Interviewer: A tryptophan stands out among the helical residues at this site on a glycolipid transfer protein domain-containing protein from the grasses, Poaceae.

The target sequence, possibly a single domain, is: MVERERDEREPIALTGGGGQLQQGGASGPGTEEDDDRDGEERDRDAGDEVEEEKDRGGVEEWSEIRLAIAELSPAQLTKHRGCGCSCGRVGGGDGKPVASSPPTLPFLALSHLLLRVLDKIGPTMAVLRLDVQRNIERLQELYLLDPAKYSTLTEIVEKEVTEGTARKVDSCARAVLWLARSMDFAIALLQRLEEDSDLAQLVEAAYEVSLKPWHGWISSAACKIALKLIPEKKIFTSMFLGMGQDCSTLKDEIEKLASLLGPLLDDIHSMMAKFRLDRLKST

The starting minibinder, 86 residues long, is: QNVFIELIESIYNRAIREGDQEFILDIFEIAYDALSEGAAGDPELAEERENIKRRIEGYKEHPEQANELFDAIIRLFRRLFARQAQ

Modelled complex:
């Protein structure tokens, strides 16, 4: 029990302080990269002044979408890749740039952000929230046993394939798969928010293209119940507006998140397909 | 494995605490639809499913029967799951 709580402290390091394992480059683990403010456009949303990152306010008041964008930054992904497959120096004539495995810690950080959103919506999303929480706990528990060994999702899945346990109902491979599918659902929903339908219709449409193919009648029934609890679209979008944001910046942030997260999810699904684990259905 | 039962019980208990009669009815209807899909072609469950359907259709006239109806629905889910595990 207590260990799970300590696992969460790692994410703080993730967002900037923990660049742990990065060879101490010149900047402390601080957030020198964040100091660039995402290409300079930050702070249009008043209240998000991170110039002096005095721990706090700035990052903790960012929406989950902004936090996910920061987690997907090249600096963050490079810190946590675990290996530089062909980082011997780029420059001409390199072999293949890495199709390196998706890094574990950023994936867990993204999964925690999803859980935070579900917690904000409340118990009305109980089915998805419970599934996400259990999958996070399973992955996090394994990762913390040996963070260097399990620095990429491929290492985790290979371990279970070698042990013959990857297809079990409580495997980490299934946790990776279902978390990735839950993120597919989240992106599909976010990209539909500009449509003129009410939120329940948008959720149902996102569900149909992302999760429903893998759900049986039990999971589908749970989704139908959740649809009755979906808040109004204005309330839902306000959860992502942070202080000082408006709807036009939300659309831009969603597009940026999709452009960064989509390729990561494609890499995860491709990796799972190589192990023939990409078509598992709900149990 | 019966994560579904735990979740629907949690959502039902919330609906009861809030007194949301339309939400309670929605829960019953969705649960009945799931029972019908899962028990399709199982004649041993058909009579009880039909009884539950009639009680759902009459729920607004008998809201004091909510807990008994919900218990009957859960019991039928447990029977269905037990038959599918064989």
């Amino acid at each position: 029990m207590v260990e799970r709580e300590r696992d969460e402290r790692e994410p703080i390091a993730l967002t900037g302080g923990g660049g742990q394992l990065q060879q101490g480059g010149a900047s402390g683990p601080g957030t020198e990269e964040d100091d660039d403010r995402d290409g300079e456009e930050r702070d249009r949303d008043a209240g998000d002044e991170v110039e002096e990152e005095k721990d706090r306010g700035g990052v903790e008041e960012w929406s989950e979408i902004r936090l996910a964008i920061a987690e997907l930054s090249p600096a963050q992904l490079t810190k946590h890749r675990g290996c530089g497959c062909s980082c011997g120096r780029v420059g001409g004539g390199d072999g293949k740039p890495v199709a390196s495995s998706p890094p574990t810690l950023p994936f867990l950080a993204l999964s925690h952000l999803l859980l935070r959103v579900l917690d904000k919506i409340g118990p009305t999303m109980a089915v998805l929230r419970l599934d996400v929480q259990r999958n996070i706990e399973r992955l996090q528990e394994l990762y913390l046993l040996d963070p260097a060994k399990y620095s990429t999702l491929t290492e985790i899945v290979e371990k279970e394939v070698t042990e013959g346990t990857a297809r079990k109902v409580d495997s980490c491979a299934r946790a990776v798969l279902w978390l990735a599918r839950s993120m597919d659902f989240a992106i599909a929903l976010l990209q539909r928010l500009e449509e003129d339908s009410d939120l329940a219709q948008l959720v149902e449409a996102a569900y149909e293209v992302s999760l429903k193919p893998w759900h049986g009648w039990i999971s589908s029934a749970a989704c139908k119940i959740a649809l009755k609890l979906i808040p109004e679209k204005k309330i839902f979008t306000s959860m992502f507006l942070g202080m000082g944001q408006d709807c036009s910046t939300l659309k831009d942030e969603i597009e940026k998140l999709a452009s960064l997260l989509g390729p990561l999810l494609d890499d995860i699904h491709s990796m799972m397909a190589k192990f023939r684990l990409d078509r598992l259905k709900s149990t | 494995q019966n994560v579904f039962i735990e979740l629907i019980e949690s959502i039902y208990n919330r609906a009861i605490r809030e007194g949301d009669q339309e939400f309670i009815l929605d829960i019953f209807e969705i649960a009945y639809d799931a029972l019908s899909e899962g028990a399709a072609g199982d004649p041993e469950l058909a009579e009880e499913r039909e009884n539950i359907k009639r009680r759902i259709e009459g729920y607004k006239e008998h809201p004091e029967q909510a807990n008994e109806l919900f218990d009957a629905i859960i019991r039928l889910f447990r029977r269905l799951f037990a038959r599918q595990a064989q």

How are its variants judged?

Designer: Both the structures and the changes in binding are computed by a model, not measured. Each step mutates the parent, meaning the best design so far, and is compared with it.

Interviewer: What does F81A do, in the binder's fourth helix?

Designer: It is predicted to be strongly beneficial and becomes the parent. The phenylalanine lies against target W217 and I218, whereas alanine only grazes I218. The binder shifts, and its first helix brings I5 onto target I218 and I8 onto target A222. The ring may have obstructed a better seating.

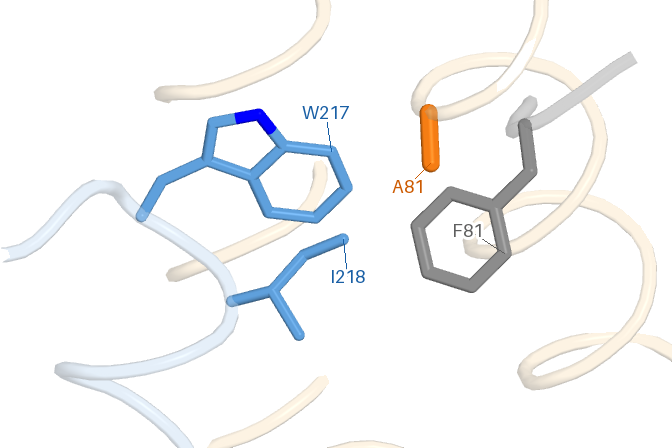
F81A beside target W217 and I218, with the old side chain gray, the new one orange and target residues blue. Only one of the repeated predictions is pictured each time, with dashes for its possible hydrogen bonds; some don't hold up in repeat predictions, and the text doesn't count them.

Interviewer: And Q1M+E6A+G38A+F77M?

Designer: This combination is predicted to be beneficial and is carried forward. A6 meets target V127, where glutamate had no lasting contact, and A38 rests more fully on target W217. M77 keeps target W217 and I218 but loses A221, while M1 has no stable partner. The added nonpolar contacts may help, though this step isolates none.

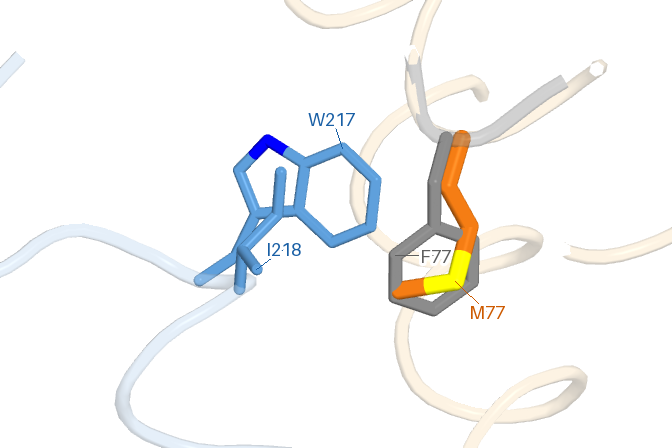
F77M near target W217 and I218, with the old binder overlaid on the new pose.

Interviewer: How about F4T+S10H+I30W+M77Y?

Designer: The prediction is strongly deleterious. Binder F4 covers target H215, I218, S219 and A222, a patch threonine only skims. H10 moves a hydrogen bond from the backbone of target T124 to P123, W30 trades target K224 for K228, and Y77 adds target A221. Any of them could be responsible.

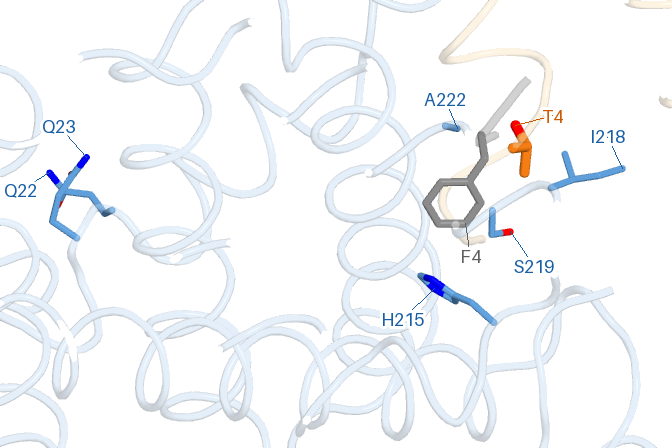
F4T with target H215, I218, S219 and A222.

Interviewer: What comes of A38V+M77V?

Designer: That pair is predicted to be deleterious. Both valines keep their predecessors' partners around target W217, but the first helix loses contacts, including V3 with target D131. Valine's branching may suit these helical positions poorly.

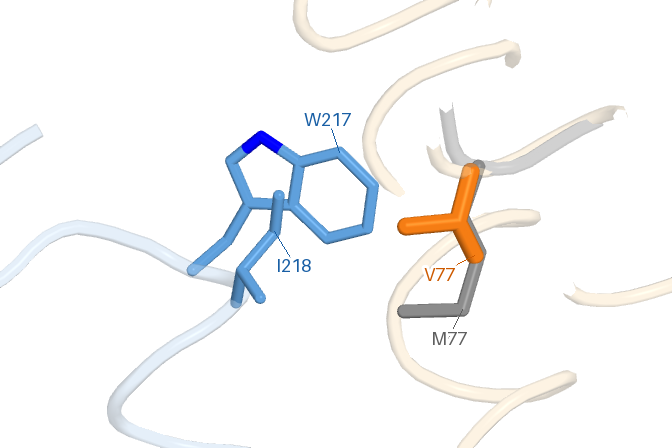
M77V near target W217 and I218, with the old binder overlaid on the new pose.

Interviewer: And V3S+I27F?

Designer: It is predicted to be deleterious too. V3 lies against target V127 and D131, while the smaller, polar serine only brushes D131. In the second helix, F27 meets target I225 as isoleucine did, so the ring finds no new partner.

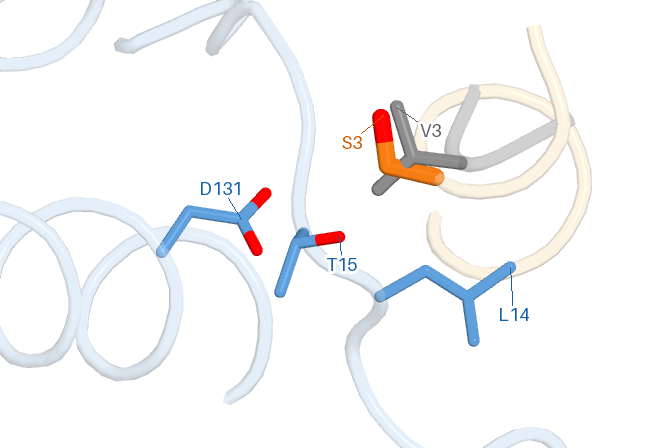
V3S near target L14, T15 and D131, with the old binder overlaid on the new pose.

Interviewer: What about F4H+S10N, in the first helix?

Designer: The predicted effect is neutral, so the parent stays. H4 gives up target H215 and I218 but hydrogen bonds to S219. N10 loses serine's bond to the backbone of target T124. Gains and losses may cancel.

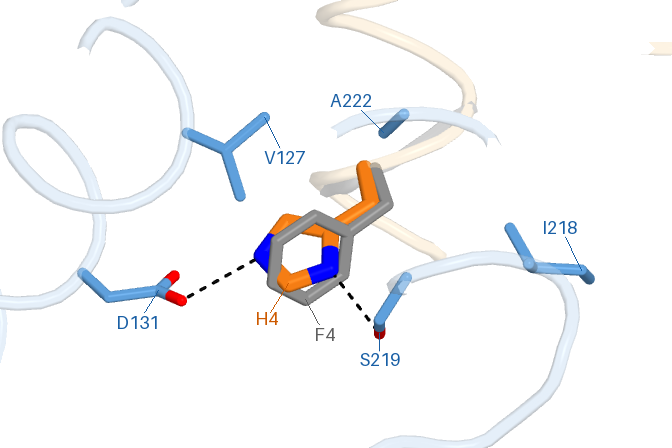
F4H near target I218, S219 and A222, with the old binder overlaid on the new pose.

Interviewer: And D26T+A38L, in the second helix?

Designer: This is predicted to be strongly deleterious, and the binder cannot be placed reliably. Threonine lacks the charge for D26's salt bridge to target K228, and leucine might crowd target W217, but there are no new contacts to check this against.

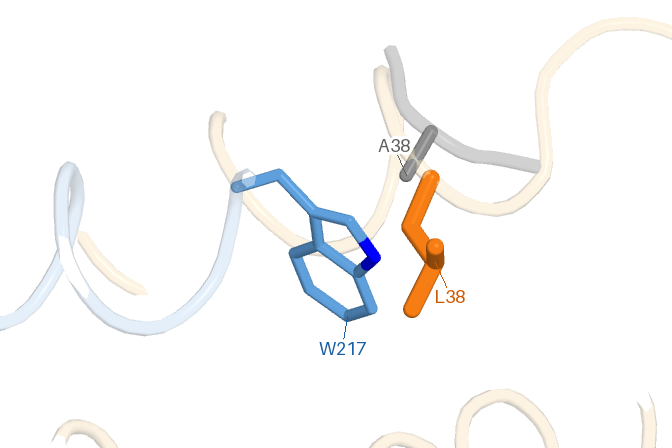
A38L beside target W217, with the variant overlaid on the parent's pose.

Interviewer: How does F4G+M77F fare?

Designer: It is predicted to be strongly beneficial, giving a new parent. Glycine leaves just a light touch on target I218 and A222, and F77 puts a ring against target W217 and I218, methionine's former partners. Binder L7 gains target M125, while D26 loses its salt bridge. Less bulk may let the first helix settle, or the ring may suit the tryptophan better; the two cannot be separated.

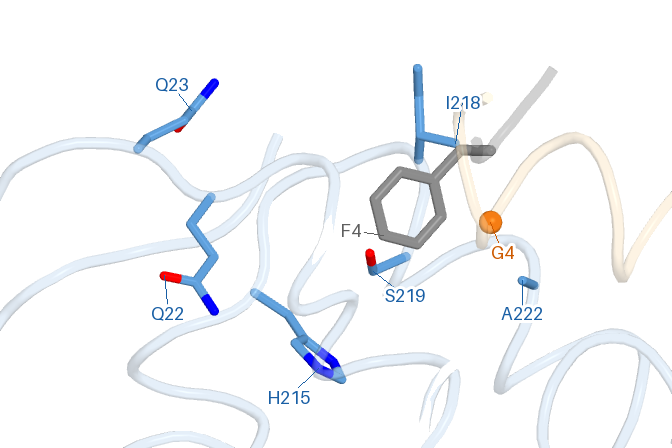
F4G with target H215, I218, S219 and A222.

Interviewer: What does A38G do alone?

Designer: It comes out neutral in the prediction, and alanine stays. Glycine hardly reaches target W217, but binder E37 moves against that ring, perhaps compensating.

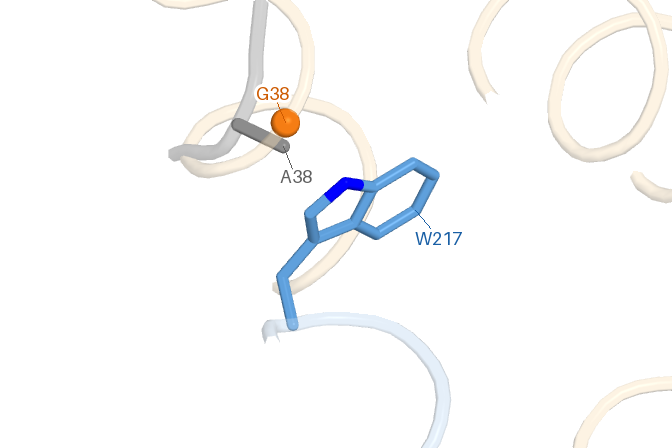
A38G beside target W217, with the old binder overlaid on the new pose.

Interviewer: And M1S+E18D?

Designer: Together they are predicted to be strongly deleterious. The terminal M1 loses only faint contact with target L130 and R134, and neither acid at binder position 18 has a steady target partner. The first helix loosens near target T124 and M125, but the contacts do not explain so large a penalty.

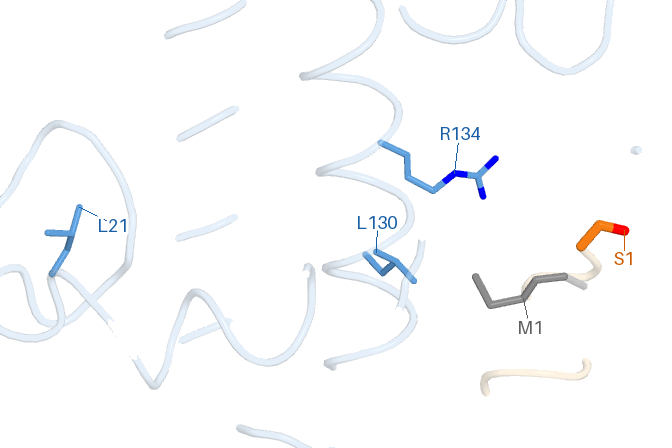
M1S with target L21, L130 and R134.

Interviewer: What about A6E?

Designer: This reversal is predicted to be deleterious. Alanine's contact with target V127 disappears, and glutamate finds no replacement. With the mutation isolated, it is reasonable to infer that a methyl group suits this nonpolar spot better than a charge.

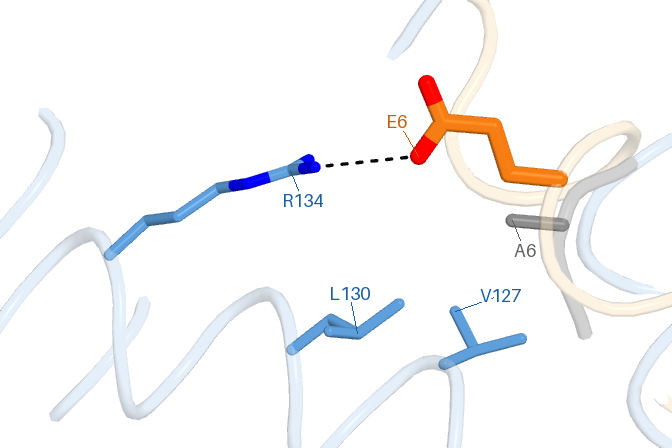
A6E with target V127, L130 and R134.

Interviewer: And I11Y+F23V+I30D+A38Y?

Designer: The set is predicted to be strongly deleterious. Y11 loses target M125, V23 loses target K228, and Y38 remains on target W217. D30 gains a salt bridge to target K228 but puts a charge against I225, where shedding water may cost more than the bridge returns.

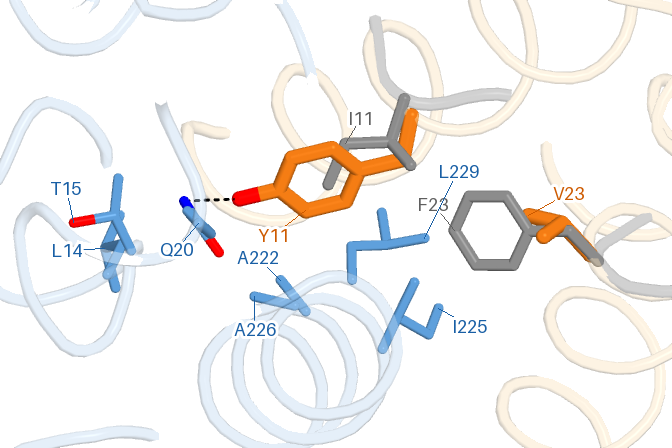
I11Y and F23V near target I225, A226 and L229, with the old binder overlaid on the new pose.

Interviewer: What happens with F77Q?

Designer: A deleterious effect is predicted. Glutamine still reaches target W217 and I218, but its polar amide probably matches them less well than an aromatic ring. Binder Q84 also loses its hydrogen bond to target W217.

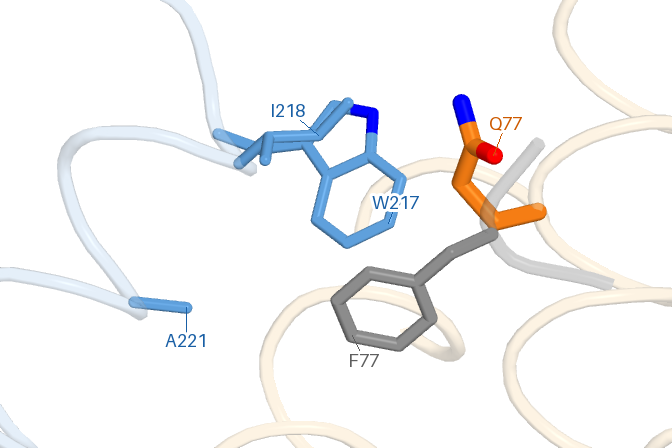
F77Q with target W217, I218 and A221.

Interviewer: And V3N+L35R?

Designer: These are predicted to be strongly deleterious. Asparagine loosens valine's contact with target D131, and binder A6 leaves target V127. R35, like leucine, only grazes target W217, so any harm from it might arise within the binder.

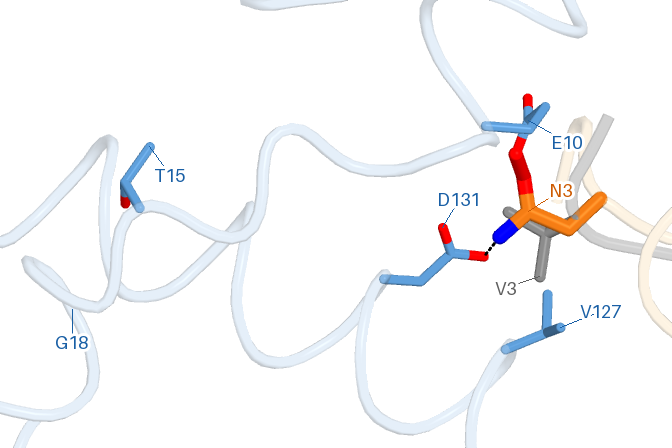
V3N with target T15, V127 and D131.

Interviewer: How about I5R+S10T+A38L+F77Y?

Designer: Again the prediction is strongly deleterious. R5 largely lets go of target I218, and T10 trades the bond to target T124 for contact with V127. Y77 loses target W217 while L38 stays against it. A poorer fit to that hydrophobic patch is one plausible cause.

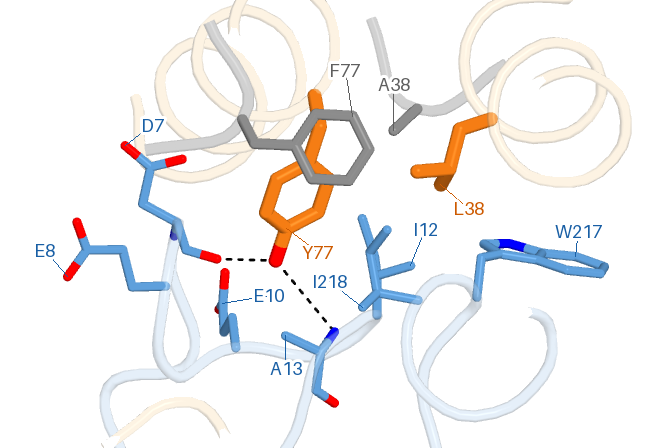
F77Y and A38L with target W217 and I218.

Interviewer: And M1G+I8Q+F23L+A40K?

Designer: This step is predicted to be deleterious. Q8 loses target A221 and sets an amide against A222 and I225, while L23 loses target L229. The loop residues G1 and K40 make no lasting contact. Reduced hydrophobic coverage may explain the result.

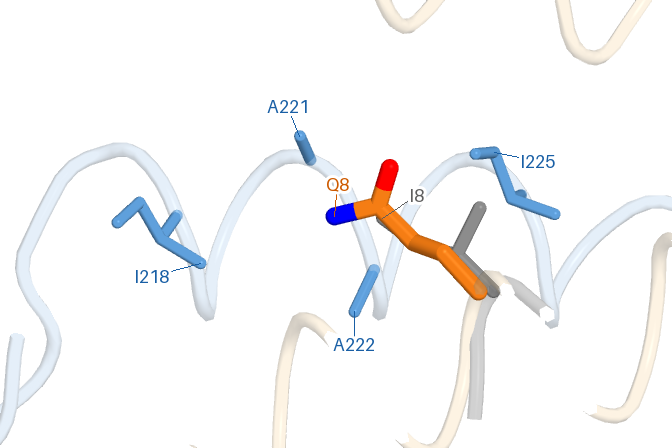
I8Q with target I218, A221, A222 and I225.

Interviewer: What about V3L+R14M?

Designer: It is predicted to be neutral and is not kept. L3 retains target D131 and adds target L14. Binder M14 exchanges arginine's hydrogen bond to target T124 for contact with L229, and S10 also loses its bond. New nonpolar contacts may offset the lost polar ones.

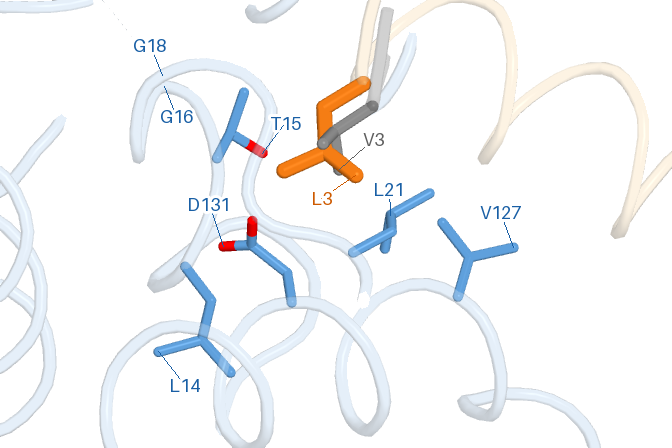
V3L with target L14, V127 and D131.

Interviewer: Which design ranks highest overall?

Designer: The parent formed by F4G+M77F, which has a confidently modelled interface and is predicted to bind far better than the start. It carries Q1M+F4G+E6A+G38A+F81A, with F77 restored.

Its sequence is: MNVGIALIESIYNRAIREGDQEFILDIFEIAYDALSEAAAGDPELAEERENIKRRIEGYKEHPEQANELFDAIIRLFRRLAARQAQ

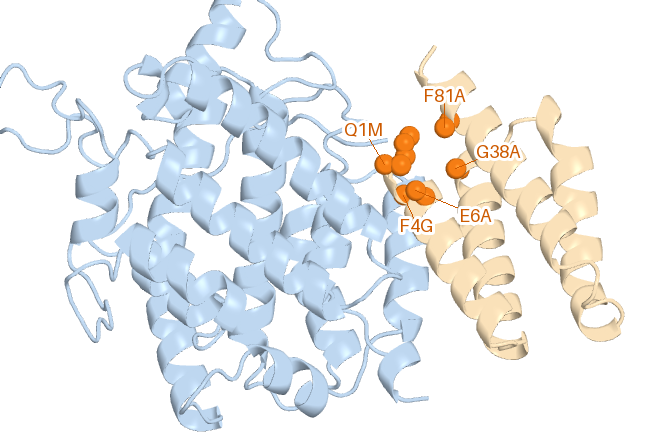
The final complex, with the target pale blue, the binder pale orange and side chains that differ from the start as orange spheres.

Interviewer: So what does this target want from a binder?

Designer: The predictions favor a mostly hydrophobic face with carefully placed bulk. Binder F77, L80 and I5 cover the patch formed by target W217 and I218. Binder I8, I11, F23, I27 and I30 follow that target helix from A221 to L229, while binder V3, A6 and L7 meet the target between M125 and D131.

Single mutations favor phenylalanine over glutamine at binder position 77, alanine over phenylalanine at 81, and alanine over glutamate at 6, with alanine or glycine equally acceptable at 38. Glycine at 4 is supported only alongside F77.

Less certainly, because the mutations come in groups, the predictions disfavor anything larger than alanine at 38 and polar replacements at 3, 5, 8 and 30. Salt bridges to target K228 and hydrogen bonds to target T124 appear dispensable, so the predictions give little reason to sacrifice nonpolar fit for them.